Redesigning an antibody Fv against a bacterial antitoxin

The target is a type II toxin-antitoxin system prevent-host-death family antitoxin from a Chloroflexota bacterium.

Target sequence: MEHVIPSGALRRQPGICLARAAQGETFVVLRHGRPIAILRPPRDEDVTERRSATLLWRNLRELLSEGQRKALLITWYGMGTAVLEPLPSNWEEGDEL

Starting Fv, numbered sequentially along its heavy (HC) and light (LC) chains: VH: EVKLVESGPELKKPGETVKISCKASGFTSTYITMNWVKQAPGKGLKWMGWINVGTGEPTYADDFKGRFAFSLETSASTAYLQINNLKNEDTATYFCARANRYIRFLNYWGQGTTLTVSS VL: DIVMTQAPATLSVTPGDRVSLSCRASQSVDYELYWYQQKSHESPRLLLKYIYTLASGIPSRFSGSGSGSDFTLTINSVEPEDVGMYYCQNTYTSSHTFGGGTKLEIK

Predicted complex (target, then binder):
């Protein structure tokens, strides 16, 4: 199931957003109404750099900036809970660009 | 710039079939969806469903499961709406519109194809 | 399906008026609420995305507000070229339902 969230909603309730991603939801993260990254469920085949979920609370801006450039496995209590990753390279051309 | 050009007006009799085309300036992304929207004369907009340009898989709104078929000709950057066993209630303008699979607002619209079904 | 209810059905105004158009969803649609304008004999065009973000090329006299299931489109100073139909739409479920529309006309 795919939805959108503004980065402000992710900042306010990061634990809820991670739980929803862990339960199978995919989010397109918006900043100022523009898609910037994808937050999705982890898959067994994910091989990517790991980042602590505490960064959602402490350094969300930096985490989102990094997630726009490369895939990051977000870990909570040592477990992979979600993947934050760039928009696909063949993403839609739109009025926001 | 994205442009969507639909085929010309159609005049049909009940029981016939129509195939409406929507030519895009290109299918540049596998995340594009081509949507179809019905507007009966004097009525509002009704979403009919979409087709995923990357996979070719159609999704139909409940009211449009049956006589309606979406298809693609990727080499020609063209989407099609086929309506079988036409009924008088199919008289409407049919718009194609482009979206992204995840970002589902319709920001590019065709000019509309007017279909008249009369005895 | 989520039912989208728009009010009023018709709104007659004088140029320069500030007007508000209502859109109510039968359940929460999160941020997946959009507004479209359709002028006579034209295709719809996107006005607002994600409740309140202006689409490209849309004048700043248009604004959106609301949350959850209750939304408003505001035109802060109506111009004669604003006549037409206005539709809201949600995409929260697999059925991307439009509202019934509000007709804006100049008195």
């Amino acid at each position: 199931m795919e939805h959108v969230i503004p980065s402000g909603a992710l900042r306010r309730q990061p634990g809820i957003c991670l739980a929803r991603a862990a339960q199978g939801e995919t989010f397109v993260v918006l900043r100022h109404g523009r898609p910037i990254a994808i937050l999705r469920p982890p898959r067994d085949e994910d091989v990517t750099e790991r980042r602590s979920a505490t960064l959602l609370w402490r350094n969300l801006r930096e985490l989102l900036s990094e997630g726009q450039r490369k895939a990051l496995l977000i870990t909570w209590y040592g477990m992979g809970t979600a993947v934050l990753e760039p928009l696909p390279s063949n993403w839609e051309e739109g009025d926001e660009l | 710039e994205v442009k969507l050009v639909e085929s010309g007006p159609e005049l049909k009799k009940p029981g016939e079939t129509v195939k409406i085309s929507c030519k895009a300036s290109g299918f540049t992304s596998t995340y594009i969806t081509m949507n179809w929207v019905k507007q009966a004369p004097g009525k509002g907009l009704k979403w009919m469903g979409w087709i995923n340009v990357g996979t070719g898989e159609p999704t139909y709104a409940d009211d449009f499961k049956g006589r309606f078929a979406f298809s693609l000709e990727t080499s020609a950057s063209t989407a099609y709406l086929q309506i079988n066993n036409l009924k008088n209630e199919d008289t409407a303008t049919y718009f194609c519109a482009r979206a992204n699979r995840y970002i589902r607002f319709l920001n590019y619209w065709g000019q509309g194809t007017t279909l008249t079904v009369s005895s | 399906d989520i039912v989208m209810t728009q009010a009023p059905a018709t709104l007659s105004v004088t140029p320069g008026d500030r007007v508000s158009l209502s859109c109510r969803a039968s359940q929460s649609v999160d941020y997946e609420l959009y507004w479209y304008q359709q002028k006579s004999h034209e295709s719809p065009r996107l006005l607002l995305k994600y409740i309140y973000t202006l689409a490209s090329g849309i004048p700043s006299r248009f604004s959106g507000s609301g949350s959850g299931s209750d939304f408003t489109l505001t035109i802060n100073s109506v111009e004669p070229e604003d006549v037409g139909m206005y539709y809201c739409q949600n995409t929260y479920t697999s059925s991307h339902t439009f509202g019934g529309g509000t007709k804006l006309e100049i008195k």

All structures and binding effects here are computed predictions, not measurements.

Is HC p.Ile103Val + LC p.Glu32Asp a gain, a loss or neutral for binding? HC Ile103 rests against the target's Pro35 and Trp91, and LC Glu32 hydrogen-bonds to its His3. Prediction: a gain. HC Val103 meets target Val28 and Trp91, while LC Asp32 bonds to the target backbone at Val4. The shorter side chains may fit more snugly, although two hydrogen bonds to target Asn90 disappear. This variant becomes the parent sequence, the baseline for comparison.

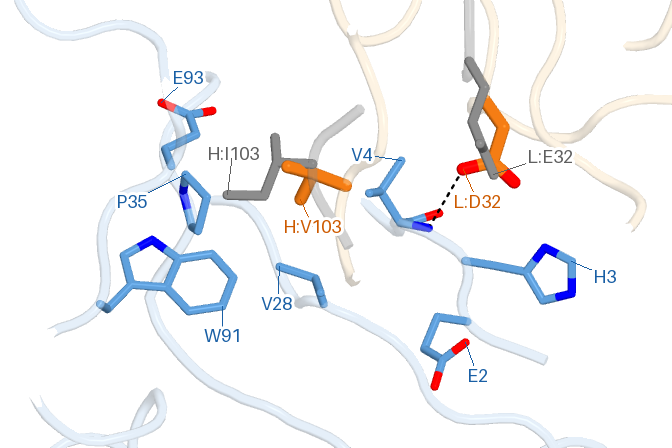
HC p.Ile103Val + LC p.Glu32Asp near target His3, Val4, Val28 and Trp91, with old side chains gray, new ones orange and the target blue. Dashes in these pictures mark polar contacts in a single prediction; a bond that most other predictions lack is treated as absent in the text.

Which way, if any, does HC p.Tyr102Met + HC p.Tyr108Gln move binding? HC Tyr102 contacts target Glu2, Val28, Pro88 and Trp91, and HC Tyr108 lies against target Gly94. Prediction: upward. HC Met102 trades target Pro88 for Ile38, HC Gln108 only grazes Gly94, and the bonds to Asn90 return. Flexible methionine may suit this hydrophobic patch better than a rigid ring. Both substitutions join the parent sequence.

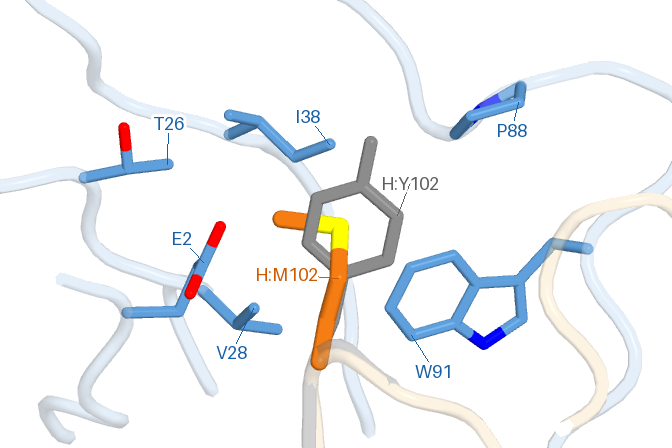
HC p.Tyr102Met among target Glu2, Val28, Ile38, Pro88 and Trp91.

Should LC p.Asp30Glu + LC p.Ala55Tyr bind worse than the parent sequence? LC Asp30 forms a salt bridge with target Arg20, and LC Ala55 just brushes target Asp95. Prediction: no, about the same. LC Glu30 keeps the bridge, and LC Tyr55 contacts target Asp95 and bonds to the Gly94 backbone. Losses elsewhere may offset these additions. Neither substitution is kept here.

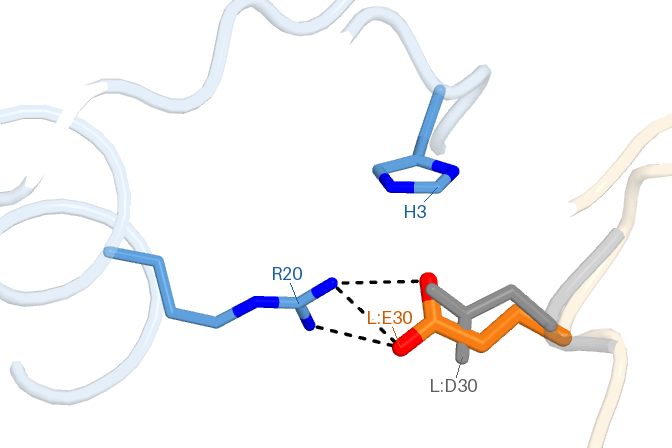
LC p.Asp30Glu beside target His3 and Arg20.

Does the Fv bind better with HC p.Thr30Asp + LC p.Asp30Glu? HC Thr30 hydrogen-bonds to target Asn90, and LC Asp30 pairs with target Arg20. Prediction: yes, better. Both interactions persist, so the contacts do not explain the improvement, though aspartate is a natural acceptor for asparagine's amide. Both substitutions enter the parent sequence.

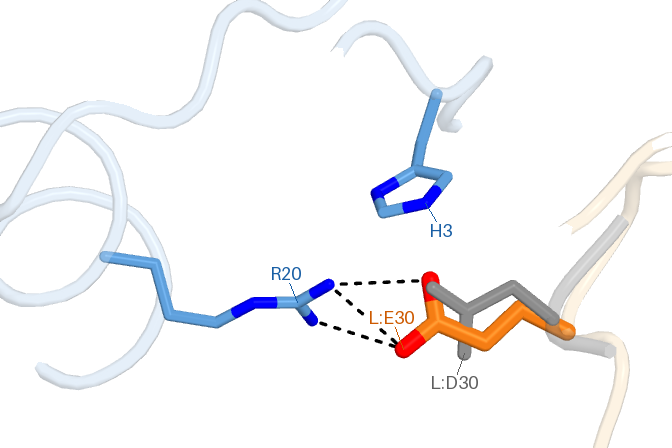
LC p.Asp30Glu with target Arg20 and His3.

Does HC p.Arg98Gly + LC p.Tyr31Glu compromise binding? HC Arg98 forms a salt bridge with target Glu92, while LC Tyr31 lies against target Pro6 and Ala9 and hydrogen-bonds to Arg12. Prediction: yes, severely. No reliable bound structure emerges. Removing a charge pair and an aromatic surface together probably costs too much, and the variant is dropped.

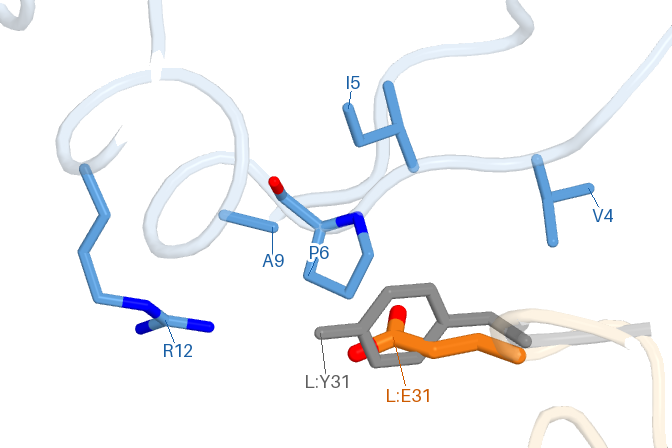
LC p.Tyr31Glu laid onto the parent's pose, near target Pro6, Ala9 and Arg12.

Does LC p.Thr53Ile + LC p.Tyr92Asn bind more tightly than the parent sequence? LC Thr53 touches target Gly33, and LC Tyr92 leans on target His3 while bonding to it through its own backbone. Prediction: no, less tightly. LC Ile53 still meets Gly33, and LC Asn92 bonds to His3 but no longer nestles against it. The missing ring may matter. The parent sequence stays.

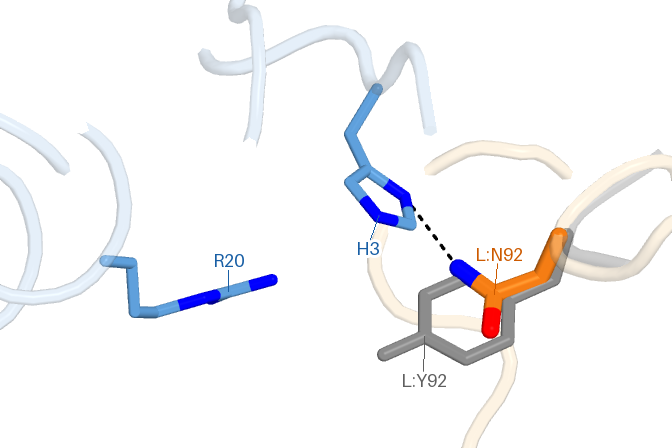
LC p.Tyr92Asn near target His3 and Arg20.

Is LC p.Tyr50Arg + LC p.Tyr92Asn a gain, a loss or neutral? LC Tyr50 covers target Val4, Leu30 and Gly33 and hydrogen-bonds to Glu93, while LC Tyr92 holds target His3. Prediction: a large loss, with no dependable docked arrangement. The previous variant also carries LC Asn92 and suffers less, which suggests that arginine fits poorly on this nonpolar patch. The pair is discarded.

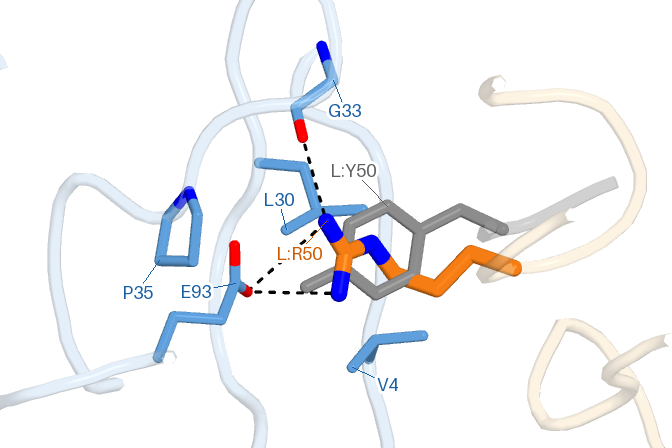
LC p.Tyr50Arg near target Val4, Leu30, Gly33 and Glu93.

In what direction does HC p.Phe105Trp + LC p.Glu30Trp shift binding? HC Phe105 sits against target Glu93 and Asp95, and LC Glu30 pairs with target Arg20. Prediction: sharply downward. HC Trp105 adds target Gly94, and LC Trp30 spreads over target Ile5, Ile16, Cys17, Arg20 and Phe27. However, the Arg20 salt bridge goes, as does one from LC Lys49 to target Glu93. Extra bulk apparently cannot replace charge pairing, and neither substitution is kept.

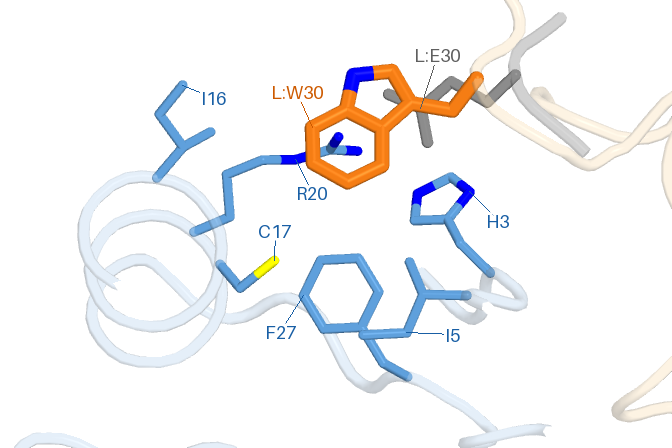
LC p.Glu30Trp among target Ile5, Ile16, Cys17, Arg20 and Phe27.

Would HC p.Arg101Gln + LC p.Ser56Tyr bind worse than the parent sequence? HC Arg101 skims target Glu2, and the backbone of LC Ser56 bonds to target Asp95. Prediction: yes, worse. HC Gln101 has no lasting contact, and LC Tyr56 rests on target Leu97 without the Asp95 bond. Losing that bond, or a positive charge near an acidic residue, could be responsible. The variant is set aside.

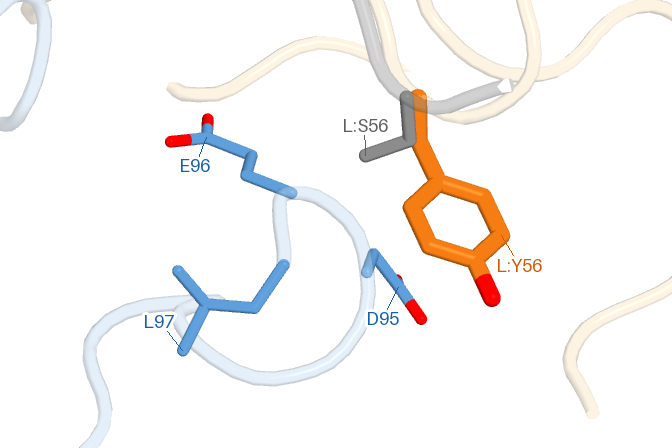
LC p.Ser56Tyr beside target Asp95, Glu96 and Leu97.

Is binding better with HC p.Met102Thr + HC p.Phe105Pro? HC Met102 reaches target Glu2, Val28, Ile38 and Trp91, and HC Phe105 meets target Glu93 and Asp95. Prediction: no, far worse. HC Thr102 loses Val28 and Ile38, and HC Pro105 loses hold of the target. Threonine is probably too short, and proline may distort the CDR-H3 loop. The parent sequence stands.

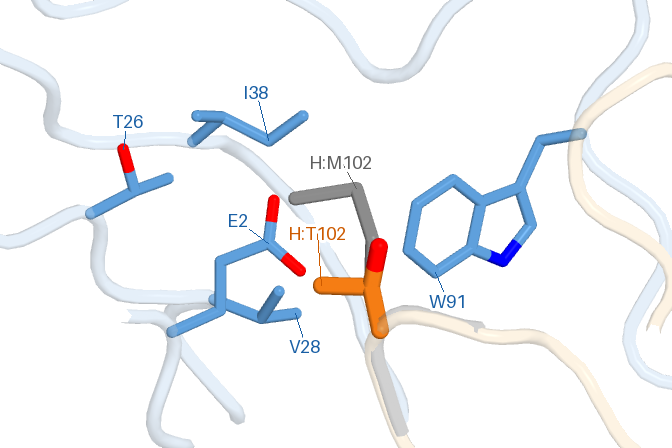
HC p.Met102Thr near target Glu2, Val28, Ile38 and Trp91.

Does HC p.Tyr31Leu + HC p.Phe105Leu weaken binding? HC Tyr31 lies against target Pro88, Asn90 and Trp91, and HC Phe105 against target Glu93 and Asp95. Prediction: no, it roughly matches the parent sequence. HC Leu31 keeps the same partners, while HC Leu105 makes no stable contact. Hydrophobic bulk seems sufficient at HC 31, and the contacts at HC 105 look dispensable. Neither change carries forward.

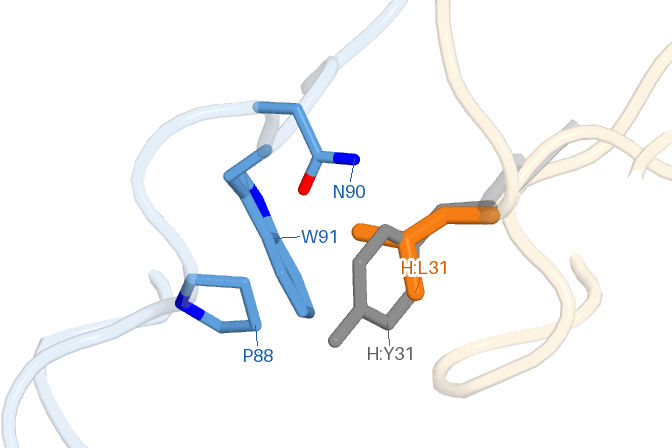
HC p.Tyr31Leu against target Pro88, Asn90 and Trp91.

Does HC p.Asp30Glu + LC p.Ser94Thr tighten binding? HC Asp30 bonds to target Asn90, and LC Ser94 grazes target Met1. Prediction: no, it is about as tight. HC Glu30 preserves the bond, and LC Thr94 lacks any consistent contact. Both are conservative swaps, plausibly too mild to matter, and the parent sequence remains.

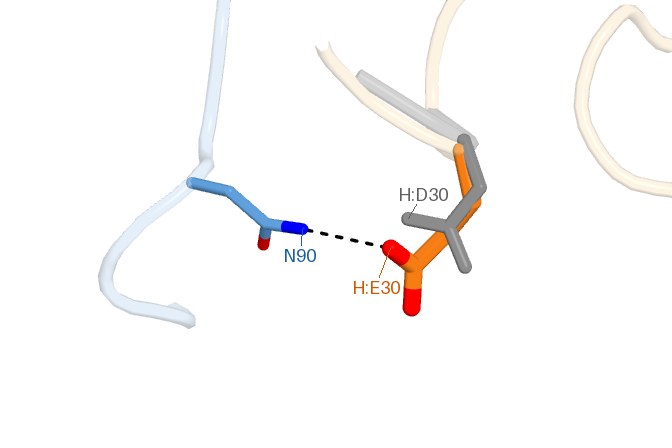
HC p.Asp30Glu beside target Asn90.

Is HC p.Ser29Glu + HC p.Tyr31His a gain, a loss or neutral? HC Ser29 bonds to the target's Asn90 backbone and touches Glu92, while HC Tyr31 meets target Pro88, Asn90 and Trp91. Prediction: a loss. HC Glu29 still bonds to Asn90 but brings negative charge close to Glu92, and HC His31 loses Pro88. Repulsion and reduced nonpolar contact may both contribute. The pair is dropped.

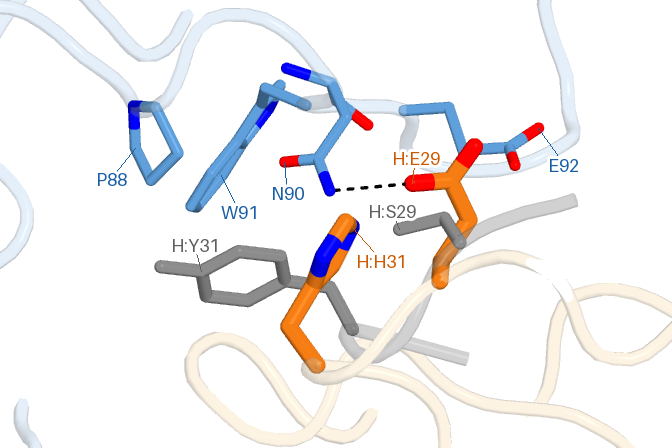
HC p.Ser29Glu + HC p.Tyr31His near target Pro88, Asn90, Trp91 and Glu92.

Where does HC p.Asp30Glu + HC p.Phe105Tyr move binding? HC Asp30 bonds to target Asn90, and HC Phe105 contacts target Glu93 and Asp95. Prediction: it stays about level. HC Glu30 now only brushes Asn90, while HC Tyr105 keeps its neighbors and adds a hydrogen bond to Glu93. One bond may simply offset the other, and the parent sequence is unchanged.

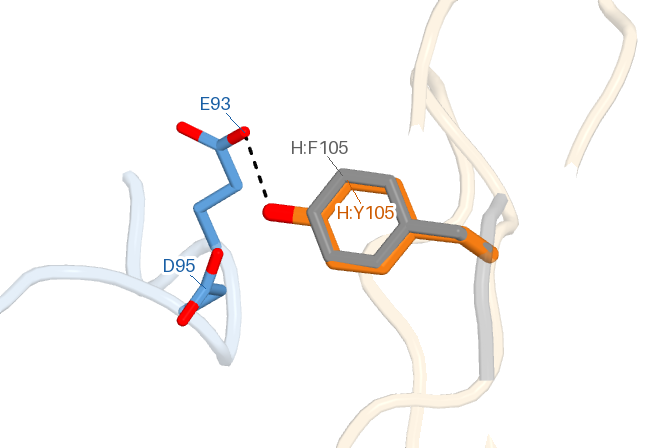
HC p.Phe105Tyr with target Glu93 and Asp95.

Should HC p.Phe105Met + LC p.Tyr50Leu bind worse than the parent sequence? HC Phe105 touches target Glu93 and Asp95, while LC Tyr50 covers target Val4, Leu30 and Gly33 and bonds to Glu93. Prediction: yes, much worse. HC Met105 hardly reaches Glu93, and LC Leu50 retains only Val4 and Leu30. LC Lys49 also loses its bridge to Glu93. Since leucine is tolerated at HC 105, losing LC Tyr50 is the likelier cause, though it is never changed alone. The variant is discarded.

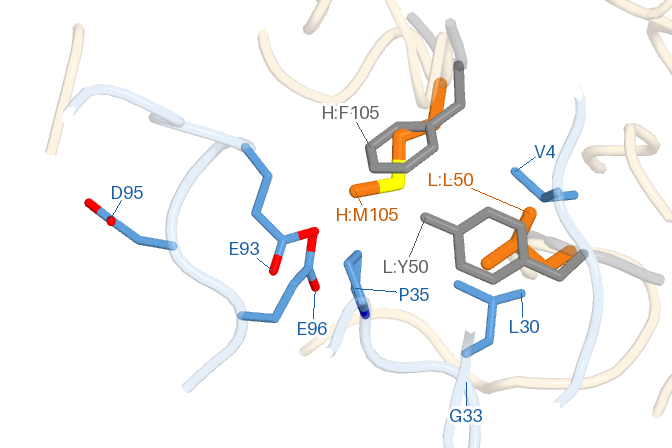
HC p.Phe105Met + LC p.Tyr50Leu near target Val4, Leu30, Gly33, Glu93 and Asp95.

The best design is therefore HC p.Thr30Asp + HC p.Tyr102Met + HC p.Ile103Val + HC p.Tyr108Gln + LC p.Asp30Glu + LC p.Glu32Asp. It has a confidently modeled interface and is predicted to bind far better than the starting Fv.

Final sequence: VH: EVKLVESGPELKKPGETVKISCKASGFTSDYITMNWVKQAPGKGLKWMGWINVGTGEPTYADDFKGRFAFSLETSASTAYLQINNLKNEDTATYFCARANRMVRFLNQWGQGTTLTVSS VL: DIVMTQAPATLSVTPGDRVSLSCRASQSVEYDLYWYQQKSHESPRLLLKYIYTLASGIPSRFSGSGSGSDFTLTINSVEPEDVGMYYCQNTYTSSHTFGGGTKLEIK

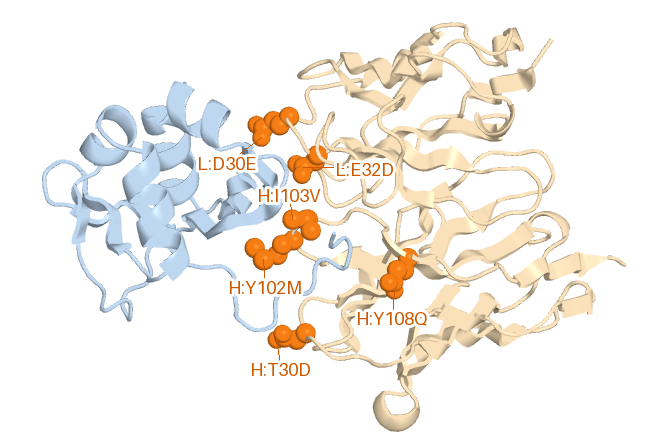
The final complex, with the target pale blue, the Fv pale orange and side chains that differ from the start as orange spheres.

What does this target want? Because substitutions come in pairs, individual roles remain inferences. The predictions favor a hydrophobic center, with a long, flexible side chain at HC 102 and a compact one at HC 103 covering target Val28 and Trp91. They favor tyrosines at LC 31, 50 and 92, facing target Pro6, Val4 and His3 respectively, and tyrosine or leucine at HC 31 against target Pro88. Around these, they favor matched polar partners: an acid at LC 30 for target Arg20, an acid at HC 30 for target Asn90, and HC Arg98 and LC Lys49 for the acidic stretch from target Glu92 to Asp95. HC 105 accepts phenylalanine, tyrosine or leucine.

The predictions disfavor replacing those LC tyrosines, trading salt bridges for bulk, shortening HC 102 alongside a proline at HC 105, and placing an acid at HC 29 beside target Glu92.